# Replacements in an antibody Fv against an HxlR family regulator

The starting design is an antibody Fv that sits across several helices and a connecting loop of its target, a DNA-binding HxlR family transcriptional regulator from Rhodobacterales.

Target sequence: MFETRTTEKLAEAPALESIGDRWTLLIIWASLNGVTRFDDYQRHLGVARNILSTRLSRLVEQGILVKRPVHEGARRLEYRITPKGADLRIALTEIERWGAKWNGPSV

Starting design: VH: EVQLVQSGAEVKKPGSSVKVSCKASGGSFRNSAFSWVRQAPGQGLEWMGVITVILGIASYAQKFQGRVTITADESTSTAYMELSSLRSEDTAVYYCAREDYSRDDSESWGQGTLVTVSS VL: NFMLTQPHSVSESPGKTVTISCTRSSGSIGAVNVQWYQQRPGSAPTTVIYEDDERASGVPDRFSGSIDSSSNSASLTISGLKTEDEADYYCQSVDASTDDVVFGGGTKLTVL

The predicted pose of the binder on its target:
């Protein structure tokens, strides 16, 4: 007995709709590499405040990041990767490998 | 140290275009974003858009989509905003603002450029 | 887009405390960072609060920002008012669906 469904629902790509934006993927990758602070995301990514603010907000809403005090009782906040977000490491690593493989010779 | 100097005041006719420059000195031009904000006489602030210099990517307020173009020239350390199809309600002071990701005191504003649109 | 509603003007005596409200018309005020700007007459604006409650460099401790989810509003509080605080104050947020930056209508603070 076998299943013959291989291309079903190609138009339904909820993962791509939730994280398929350029800045969103870069922010998740930065988070996986230990970035937690708003100013550090800006510094590493070169992203404007309005864009960073909306993308971090979406990632928190989706449960990929969590916003919390840097330590108990602190006023300063950080964005930490969640177990849901951490599961994306392998997918993003494979995207990076694909890019390295197919990125043509430097001209 | 960090300065933004904008081009001088302009008087324009309806239907024409204006291009305002914003020359940056100090800091890291390429590690910056430049925003454009306008203020009509006696009124509040209105955001027009932003450019991230290193990627050359601009994002525009919906109200101005199709009329505004924001660019940056690394060779001259200058950001530009061009607004087309001018109307009298476009009369305002136009400000550039810089976010410099390489410095602690990251925000700076230009002095403003008055653009007057009259027949 | 949404609107950010501020009182048109507020006034208070030197040494007292004033609170300027900023009410968001739709969507949650707490979902996206709020900034506050000060603009003195004839000058460009400057940021005084970013990330809801973080003071910008050089801003005195008497300036503070806060969020109230129950009223869907942000507030700028200035204690120990000084005559130099007399300015226009704008709140700012972002539309998460369009990335548009939205300013409040502005509040003229008079220190009598």
């Amino acid at each position: 007995m076998f299943e013959t469904r291989t291309t079903e629902k190609l138009a339904e790509a909820p993962a791509l709709e939730s994280i398929g934006d350029r800045w969103t993927l870069l922010i998740i990758w930065a988070s996986l590499n230990g970035v937690t602070r708003f100013d550090d995301y800006q510094r590493h990514l070169g992203v404007a405040r309005n864009i960073l603010s909306t993308r971090l907000s979406r990632l928190v809403e989706q449960g990929i990041l969590v916003k919390r005090p840097v330590h108990e009782g602190a006023r300063r906040l950080e964005y930490r990767i969640t177990p849901k977000g951490a599961d994306l490491r392998i997918a993003l690593t494979e995207i990076e490998r694909w890019g390295a493989k197919w990125n043509g010779p430097s001209v | 140290e960090v300065q933004l100097v904008q081009s001088g005041a302009e008087v324009k006719k309806p239907g024409s275009s204006v291009k305002v420059s914003c020359k940056a000195s100090g800091g890291s031009f390429r590690n910056s974003a430049f925003s454009w904000v306008r203020q009509a006489p006696g009124q509040g602030l209105e955001w027009m858009g932003v450019i991230t210099v290193i990627l050359g990517i601009a994002s525009y307020a919906q109200k101005f989509q199709g009329r505004v173009t924001i660019t940056a020239d690394e060779s001259t350390s200058t950001a530009y905003m061009e607004l087309s199809s001018l109307r009298s309600e476009d009369t305002a002071v136009y400000y550039c603002a810089r976010e410099d990701y390489s410095r602690d005191d990251s925000e700076s504003w230009g002095q403003g450029t008055l653009v007057t649109v009259s027949s | 887009n949404f609107m950010l509603t501020q009182p048109h003007s507020v006034s208070e005596s030197p040494g007292k405390t004033v609170t300027i409200s900023c009410t968001r018309s739709s969507g949650s005020i707490g979902a996206v960072n709020v900034q506050w700007y000060q603009q003195r007459p004839g000058s460009a604006p400057t940021t005084v609060i970013y990330e809801d409650d973080e003071r910008a460099s050089g801003v005195p401790d008497r300036f503070s920002g806060s969020i109230d989810s129950s009223s869907n509003s942000a507030s700028l509080t200035i204690s120990g008012l000084k005559t130099e605080d007399e300015a226009d104050y704008y709140c700012q947020s972002v539309d998460a669906s369009t990335d548009d930056v939205v300013f409040g209508g502005g509040t003229k603070l008079t220190v009598l």

Numbering is sequential along each chain. Antibody residues are marked heavy or light, and the others belong to the target.

The heavy chain covers the target loop from Gly46 to Ala48. Its CDR-H2 reaches Arg22 and Trp23, while heavy Glu99 in CDR-H3 pairs with Arg49. The light chain follows the target helix from Asn50 to Arg58, where light Asp99 in CDR-L3 pairs with Arg55.

All structures and outcomes are computed rather than measured, with binding changes taken from how a structure prediction model scores each variant's interface. Each trial starts from the baseline, the best design up to that point, and is compared with it.

## Trial 1: heavy L55Y

Heavy L55Y, in CDR-H2, is predicted to stabilize the complex. The leucine rests against target Trp23. Tyrosine keeps that contact, extends to Leu26 and hydrogen-bonds to the backbone of Leu45, while heavy Ile57 also settles against Trp23. A ring tipped with a hydroxyl seems to suit this hydrophobic patch with exposed backbone at its edge. The replacement enters the baseline.

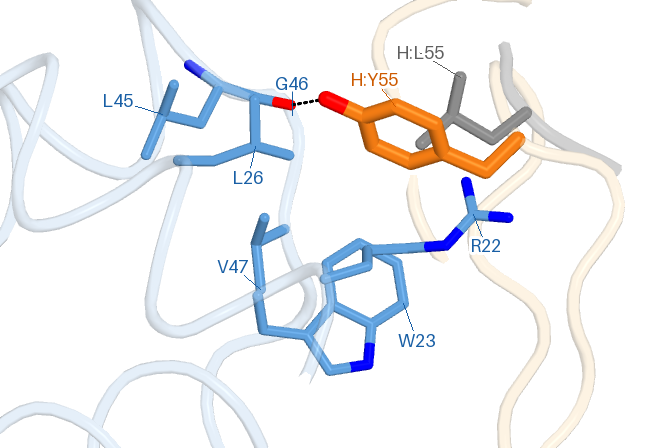
Heavy L55Y near target Trp23, Leu26 and Leu45, with the old side chain in gray, the new one in orange and target residues in blue. Each close-up shows one of several predicted models, with close polar atoms joined by dashes; only those that persist from model to model count as bonds in the text.

## Trial 2: heavy D104P

Heavy D104P, in CDR-H3, leaves the score about level. The aspartate forms a salt bridge with target Arg43, whereas proline only grazes Asp39. The bridge may be worth little, or its loss may be offset by removing an acid from near Asp39. The baseline keeps the aspartate.

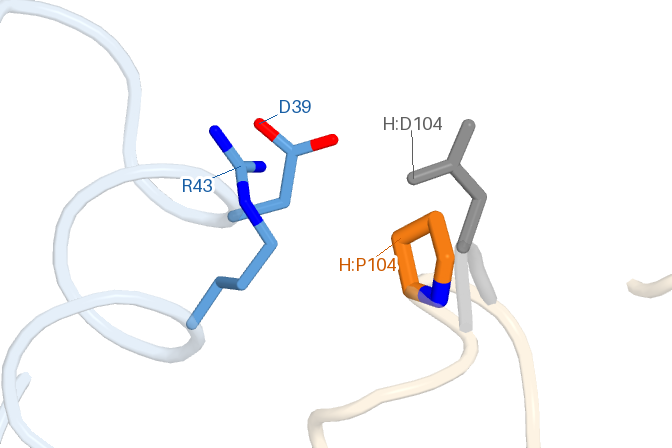
Heavy D104P beside target Asp39 and Arg43.

## Trial 3: heavy A33L

In CDR-H1, heavy A33L is computed to be neutral and is not kept. Leucine lies against target Ala48 as alanine does, but its neighbors adjust. Heavy Tyr101 gains contact with Arg43 and loses its hydrogen bond to the Val47 backbone, heavy Glu99 loses its bond to the Arg49 backbone, and heavy Ile57 leaves Trp23. The extra bulk appears to be accommodated without benefit.

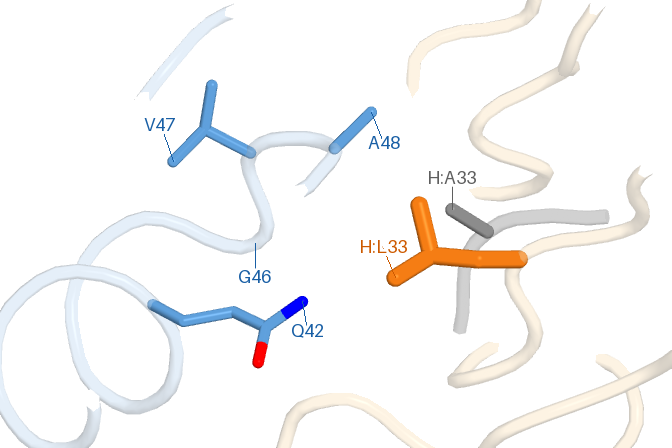
Heavy A33L with target Gln42, Gly46, Val47 and Ala48.

## Trial 4: heavy E99Y

The variant with heavy E99Y, in CDR-H3, is predicted to bind more weakly. Glutamate hydrogen-bonds to target Gln42 and the backbone of Arg49, and also lies along that arginine. Tyrosine retains only the packing, and light Asn33 loses contact with Phe38. A bulky ring probably cannot reproduce the carboxylate's bonds in this polar site, so glutamate stays.

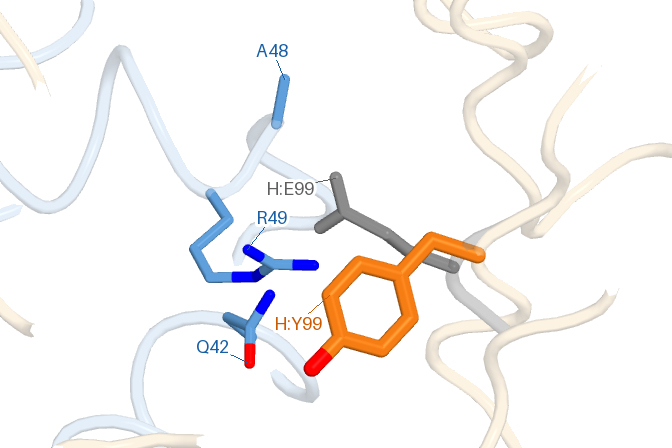
Heavy E99Y among target Gln42, Ala48 and Arg49.

## Trial 5: light N33P

Light N33P, in CDR-L1, is predicted to destabilize the complex. Asparagine touches target Phe38 and uses its own backbone to hydrogen-bond with Ser53. Proline has no amide hydrogen to donate and merely brushes Ser53, a plausible source of the penalty. Light Val32 also comes away from Ser53, and heavy Glu107 loses a salt bridge with Arg49. The baseline is unchanged.

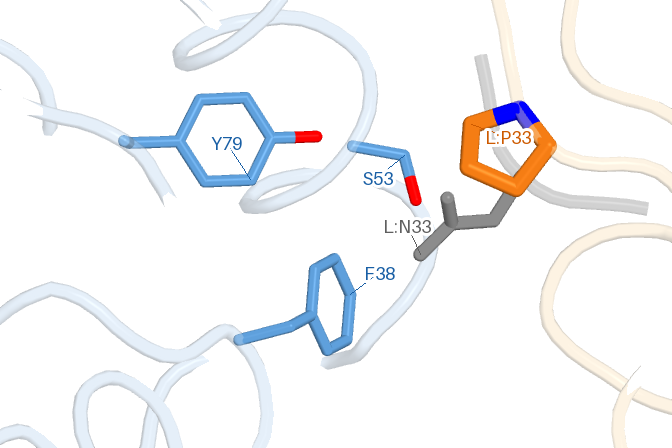
Light N33P with target Phe38, Ser53 and Tyr79.

## Trial 6: light E54W

Light E54W, in CDR-L2, makes no clear difference to predicted binding. Glutamate scarcely reaches target Arg76 in this baseline, while tryptophan lies against it, and light Tyr50 gains contact with Arg49. Aromatic rings often pair well with arginine, but the added packing brings no evident return here. The replacement is set aside.

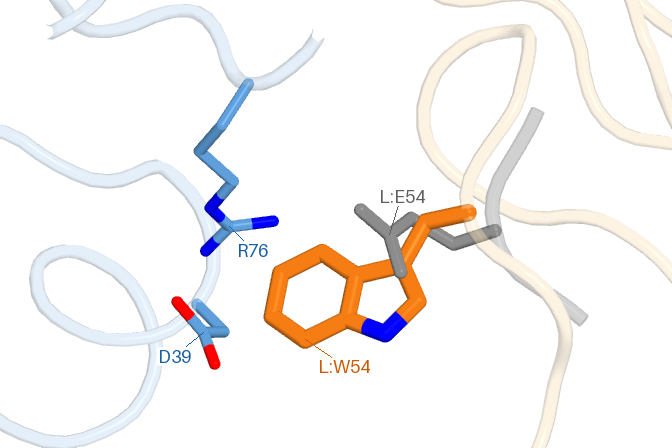
Light E54W near target Asp39 and Arg76.

## Trial 7: heavy V50Q and heavy I57L

Heavy V50Q and heavy I57L, both in CDR-H2, together score about the same as the baseline. Glutamine trades valine's packing against target Ala48 for a hydrogen bond to Asn50, and leucine sits more loosely than isoleucine on Arg22 and Trp23. Heavy Ala33 and heavy Tyr101 lose some hold on the target loop, while light Val32 meets Thr54 and light Glu54 meets Arg76. Gains and losses may cancel, and neither replacement is kept.

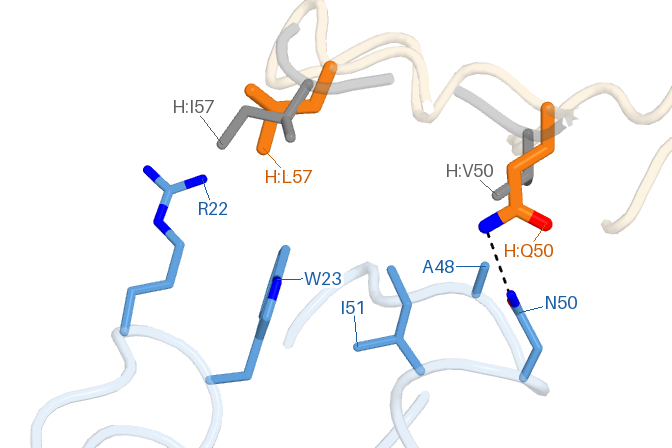
Heavy V50Q and heavy I57L with target Arg22, Trp23, Ala48 and Asn50.

## Trial 8: heavy Y101F and heavy S102D

The variant combining heavy Y101F and heavy S102D in CDR-H3 is expected to be a stronger binder. Phenylalanine gives up tyrosine's hydrogen bonds to the backbone of target Val47 and Ala48, but still covers Gln42, Gly46 and Val47 and now packs against Ala48. Heavy position 102 has no lasting target contact as either serine or aspartate. Farther away, light Asp53 gains a salt bridge with Arg75.

The hydroxyl appears dispensable in this setting, although the gain cannot be assigned to either replacement alone. Both join the baseline.

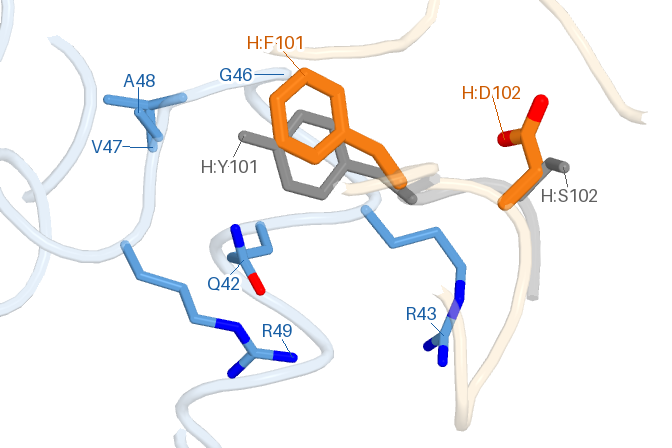
Heavy Y101F and heavy S102D with target Gln42, Gly46, Val47 and Ala48.

## Trial 9: heavy I54G and light D95F

Pairing heavy I54G in CDR-H2 with light D95F in CDR-L3 is computed to have little effect. Glycine removes the isoleucine's faint contact with target Gly46, and phenylalanine skims Thr54 just as the aspartate does. The bridge from light Asp53 to Arg75 disappears, which suggests it is not essential. Neither replacement is carried forward.

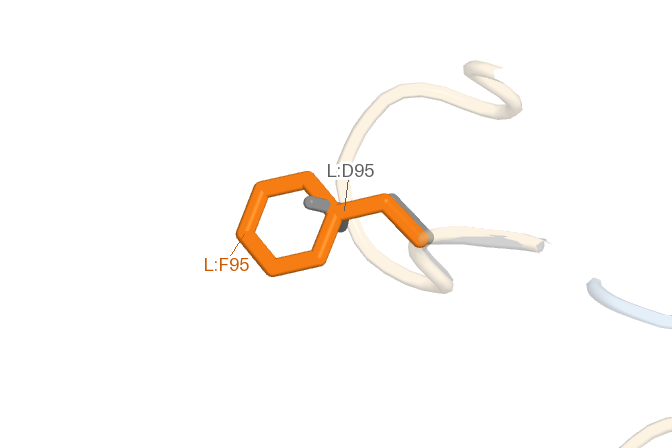
Light D95F, with no target residue close enough to be drawn.

## Trial 10: heavy T52D

Heavy T52D, in CDR-H2, is computed to be favorable. Threonine only just reaches target Gly46 and Ala48 in this baseline. Aspartate fits against Val47 and hydrogen-bonds to the backbone of Ala48. A carboxylate is a good acceptor for an exposed backbone amide, which likely helps secure the target loop. The baseline now includes heavy Asp52.

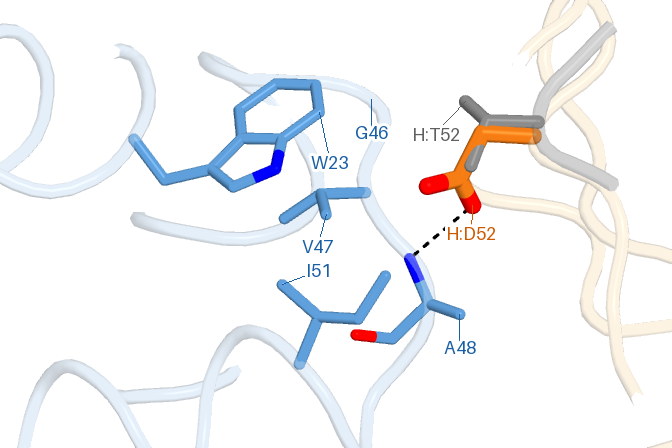
Heavy T52D beside target Gly46, Val47 and Ala48.

## Trial 11: heavy Y55L and light A96S

The variant with heavy Y55L in CDR-H2 and light A96S in CDR-L3 is inferior by the score and is dropped. Leucine contacts target Arg22 and Trp23 but cannot make tyrosine's bond to the Leu45 backbone. Serine loses both alanine's packing against Thr54 and its backbone hydrogen bond to Arg58, and heavy Asp52 slips off Val47. The result agrees with the preference for tyrosine in trial 1, though the serine may share the cost.

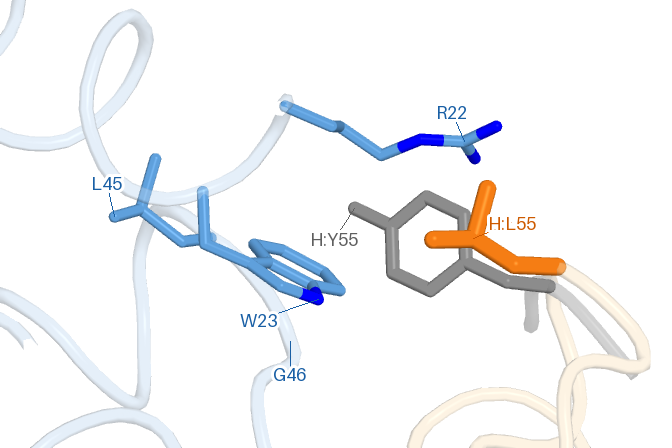
Heavy Y55L near target Arg22, Trp23, Leu45 and Gly46.

## Trial 12: light N33S

With light N33S in CDR-L1, predicted binding is essentially unchanged. Serine loses asparagine's contact with target Phe38 but preserves the backbone hydrogen bond to Ser53. Set beside the proline in trial 5, this suggests that the position contributes mainly through its backbone. Asparagine remains in the baseline.

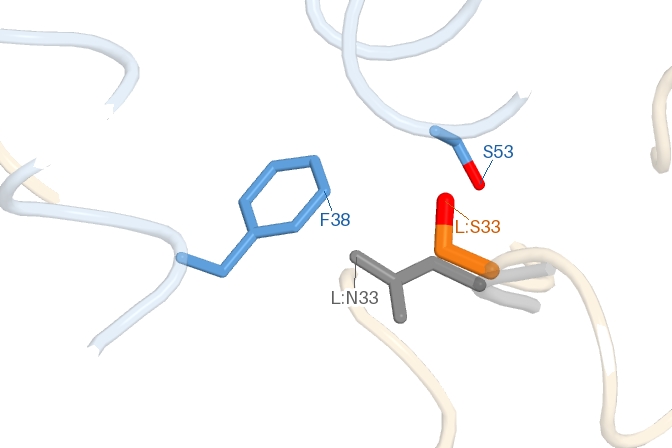
Light N33S with target Phe38 and Ser53.

## Trial 13: heavy E99A and light D99N

The variant carrying heavy E99A in CDR-H3 and light D99N in CDR-L3 is predicted to bind far more weakly. In the baseline these acids form salt bridges with target Arg49 and Arg55, respectively, along with hydrogen bonds nearby. The variant cannot be placed reliably on the target, so its contacts are unknown. Removing the charge opposite both arginines is a likely cause, but the share of each replacement is unresolved. Both acids stay.

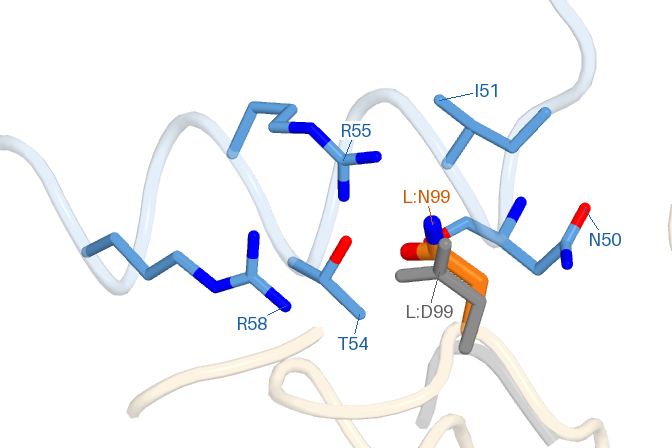
Light D99N, with the variant laid onto the baseline's pose, near target Asn50, Thr54, Arg55 and Arg58.

## Trial 14: heavy I54S and light Q35Y

Heavy I54S in CDR-H2 and light Q35Y in CDR-L1 are jointly neutral by the score. Serine, like isoleucine, hardly meets target Gly46, and tyrosine takes over glutamine's packing against Arg49. Light Tyr37 gains a hydrogen bond to Arg49, but light Glu51 and light Glu54 now lie near the similarly charged Asp39. Repulsion may offset the new bond. The baseline takes neither replacement.

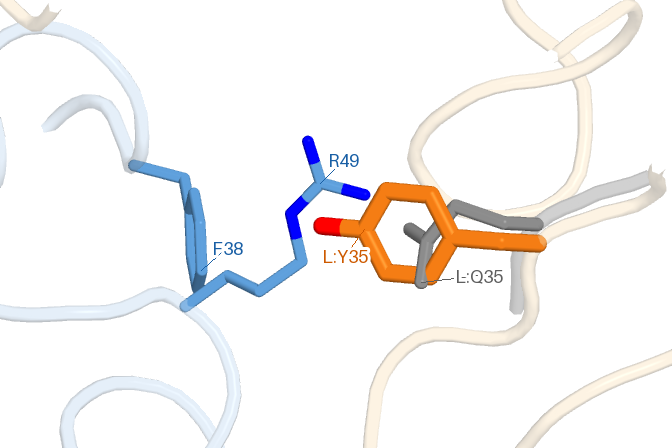
Light Q35Y beside target Phe38 and Arg49.

## Trial 15: heavy V50S

Heavy V50S, in CDR-H2, is computed to be unfavorable. Valine provides a nonpolar surface for target Ala48, whereas the smaller, polar serine makes no persistent contact. The glutamine in trial 7 also loses this packing, but it reaches Asn50 and comes with another replacement. Serine seems to give up the contact without compensation, and valine is retained.

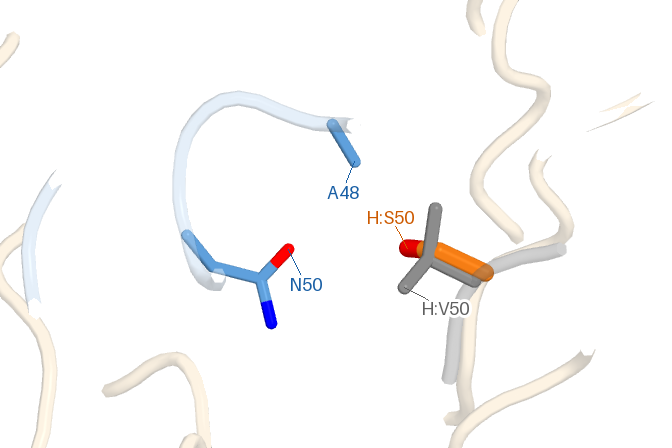
Heavy V50S with target Ala48 and Asn50.

## Trial 16: heavy E99D and light D99S

With heavy E99D in CDR-H3 and light D99S in CDR-L3, the design is expected to be a weaker binder. The shorter heavy Asp99 keeps the bond to target Gln42 and the salt bridge with Arg49, but no longer packs along that arginine or bonds to its backbone. Light Ser99 preserves the hydrogen bonds to Asn50 and Thr54 but loses the bridge with Arg55.

Elsewhere, heavy Asp52 takes the place of heavy Phe101 against Ala48, light Gln35 leaves Arg49, and light Glu51 approaches the acidic Asp39. Lost reach, lost charge or both could be responsible. The pair is not kept.

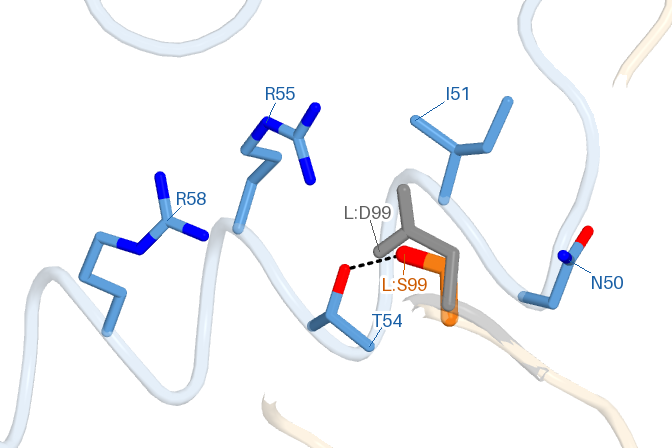
Light D99S near target Asn50, Thr54 and Arg55.

## Trial 17: heavy A33Q

Heavy A33Q, in CDR-H1, is predicted to destabilize the complex greatly. Glutamine keeps alanine's contact with target Ala48 and adds a hydrogen bond to the Arg49 backbone, but heavy Glu99 loses its own bond to that backbone and its packing against Arg49. Again Ala48 meets heavy Asp52 instead of heavy Phe101, and light Glu51 nears Asp39.

Leucine is tolerated here on an earlier baseline, so size alone is an unlikely explanation. The polar amide may compete with heavy Glu99 for the same site. Alanine stays.

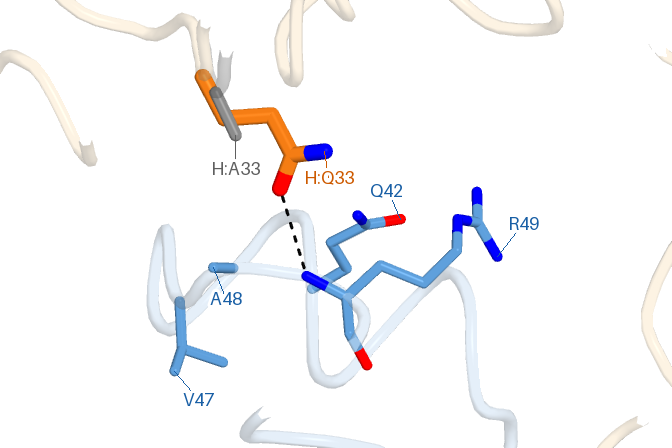
Heavy A33Q among target Gln42, Val47, Ala48 and Arg49.

## Trial 18: light D99W

Light D99W, in CDR-L3, is far inferior by the score. Tryptophan lies against target Thr54 and Arg55 but loses the aspartate's salt bridge with Arg55, its hydrogen bond to Thr54 and its backbone bond to Asn50. Light Ala96 also loses its bond to Arg58, and heavy Val50 parts from Ala48. Light Asn33 gains packing against Ser53 and heavy Asp104 moves clear of Asp39, but these changes apparently cannot make up for the lost polar network. The aspartate is retained.

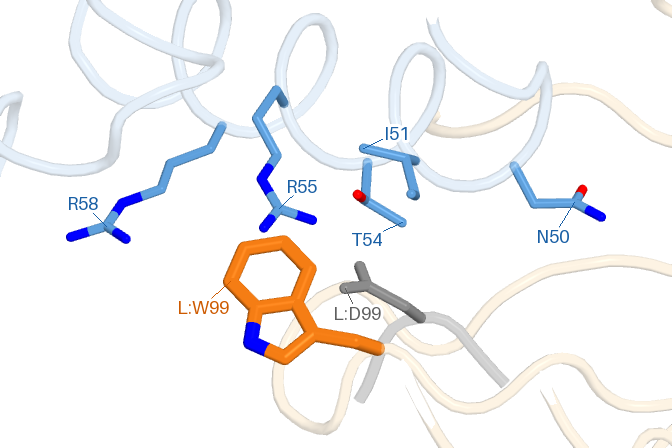
Light D99W with target Asn50, Thr54, Arg55 and Arg58.

## The best design

The best design of the series carries heavy T52D, L55Y, Y101F and S102D, with the light chain unchanged. It is predicted to bind far more tightly than the starting design, and its interface is modelled with moderate confidence.

Final design: VH: EVQLVQSGAEVKKPGSSVKVSCKASGGSFRNSAFSWVRQAPGQGLEWMGVIDVIYGIASYAQKFQGRVTITADESTSTAYMELSSLRSEDTAVYYCAREDFDRDDSESWGQGTLVTVSS VL: NFMLTQPHSVSESPGKTVTISCTRSSGSIGAVNVQWYQQRPGSAPTTVIYEDDERASGVPDRFSGSIDSSSNSASLTISGLKTEDEADYYCQSVDASTDDVVFGGGTKLTVL

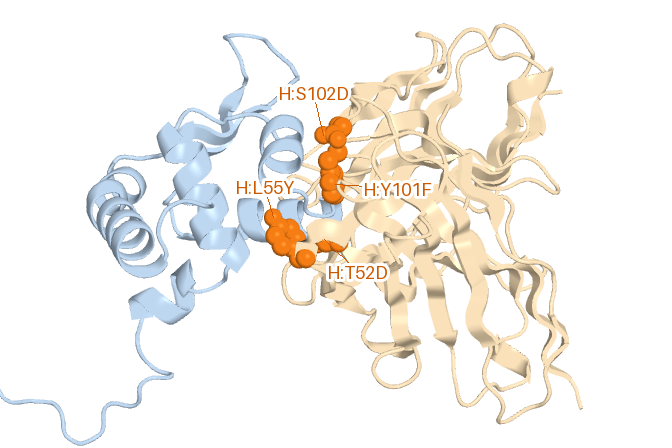
The whole final complex, with the target in pale blue, the antibody in pale orange and the side chains that differ from the start as orange spheres.

## What the target wants from a binder

The predictions favor acids opposite target Arg49 and Arg55. Heavy Glu99 offers both charge and the length to reach Gln42 and the Arg49 backbone, while light Asp99 links Asn50, Thr54 and Arg55. Every variant that alters either acid is computed to be unfavorable.

Around the target loop from Gly46 to Ala48, they favor small nonpolar side chains at heavy 33 and heavy 50, and an aspartate at heavy 52 to bond with the backbone. Phenylalanine at heavy 101 covers this loop, though it is tested only together with heavy Asp102. Tyrosine at heavy 55 suits the neighboring Trp23 patch and the Leu45 backbone. At light 33, a backbone able to bond with Ser53 seems to matter more than the side chain.

The predictions argue against aromatic rings in place of either key acid, glutamine at heavy 33, serine at heavy 50 and proline at light 33. Heavy 54, heavy 104, light 54 and light 95 tolerate the replacements tried without gaining from them. Overall, the favored binder fits closely to the target loop and its exposed backbone while leaving the polar contacts around Arg49 and Arg55 intact.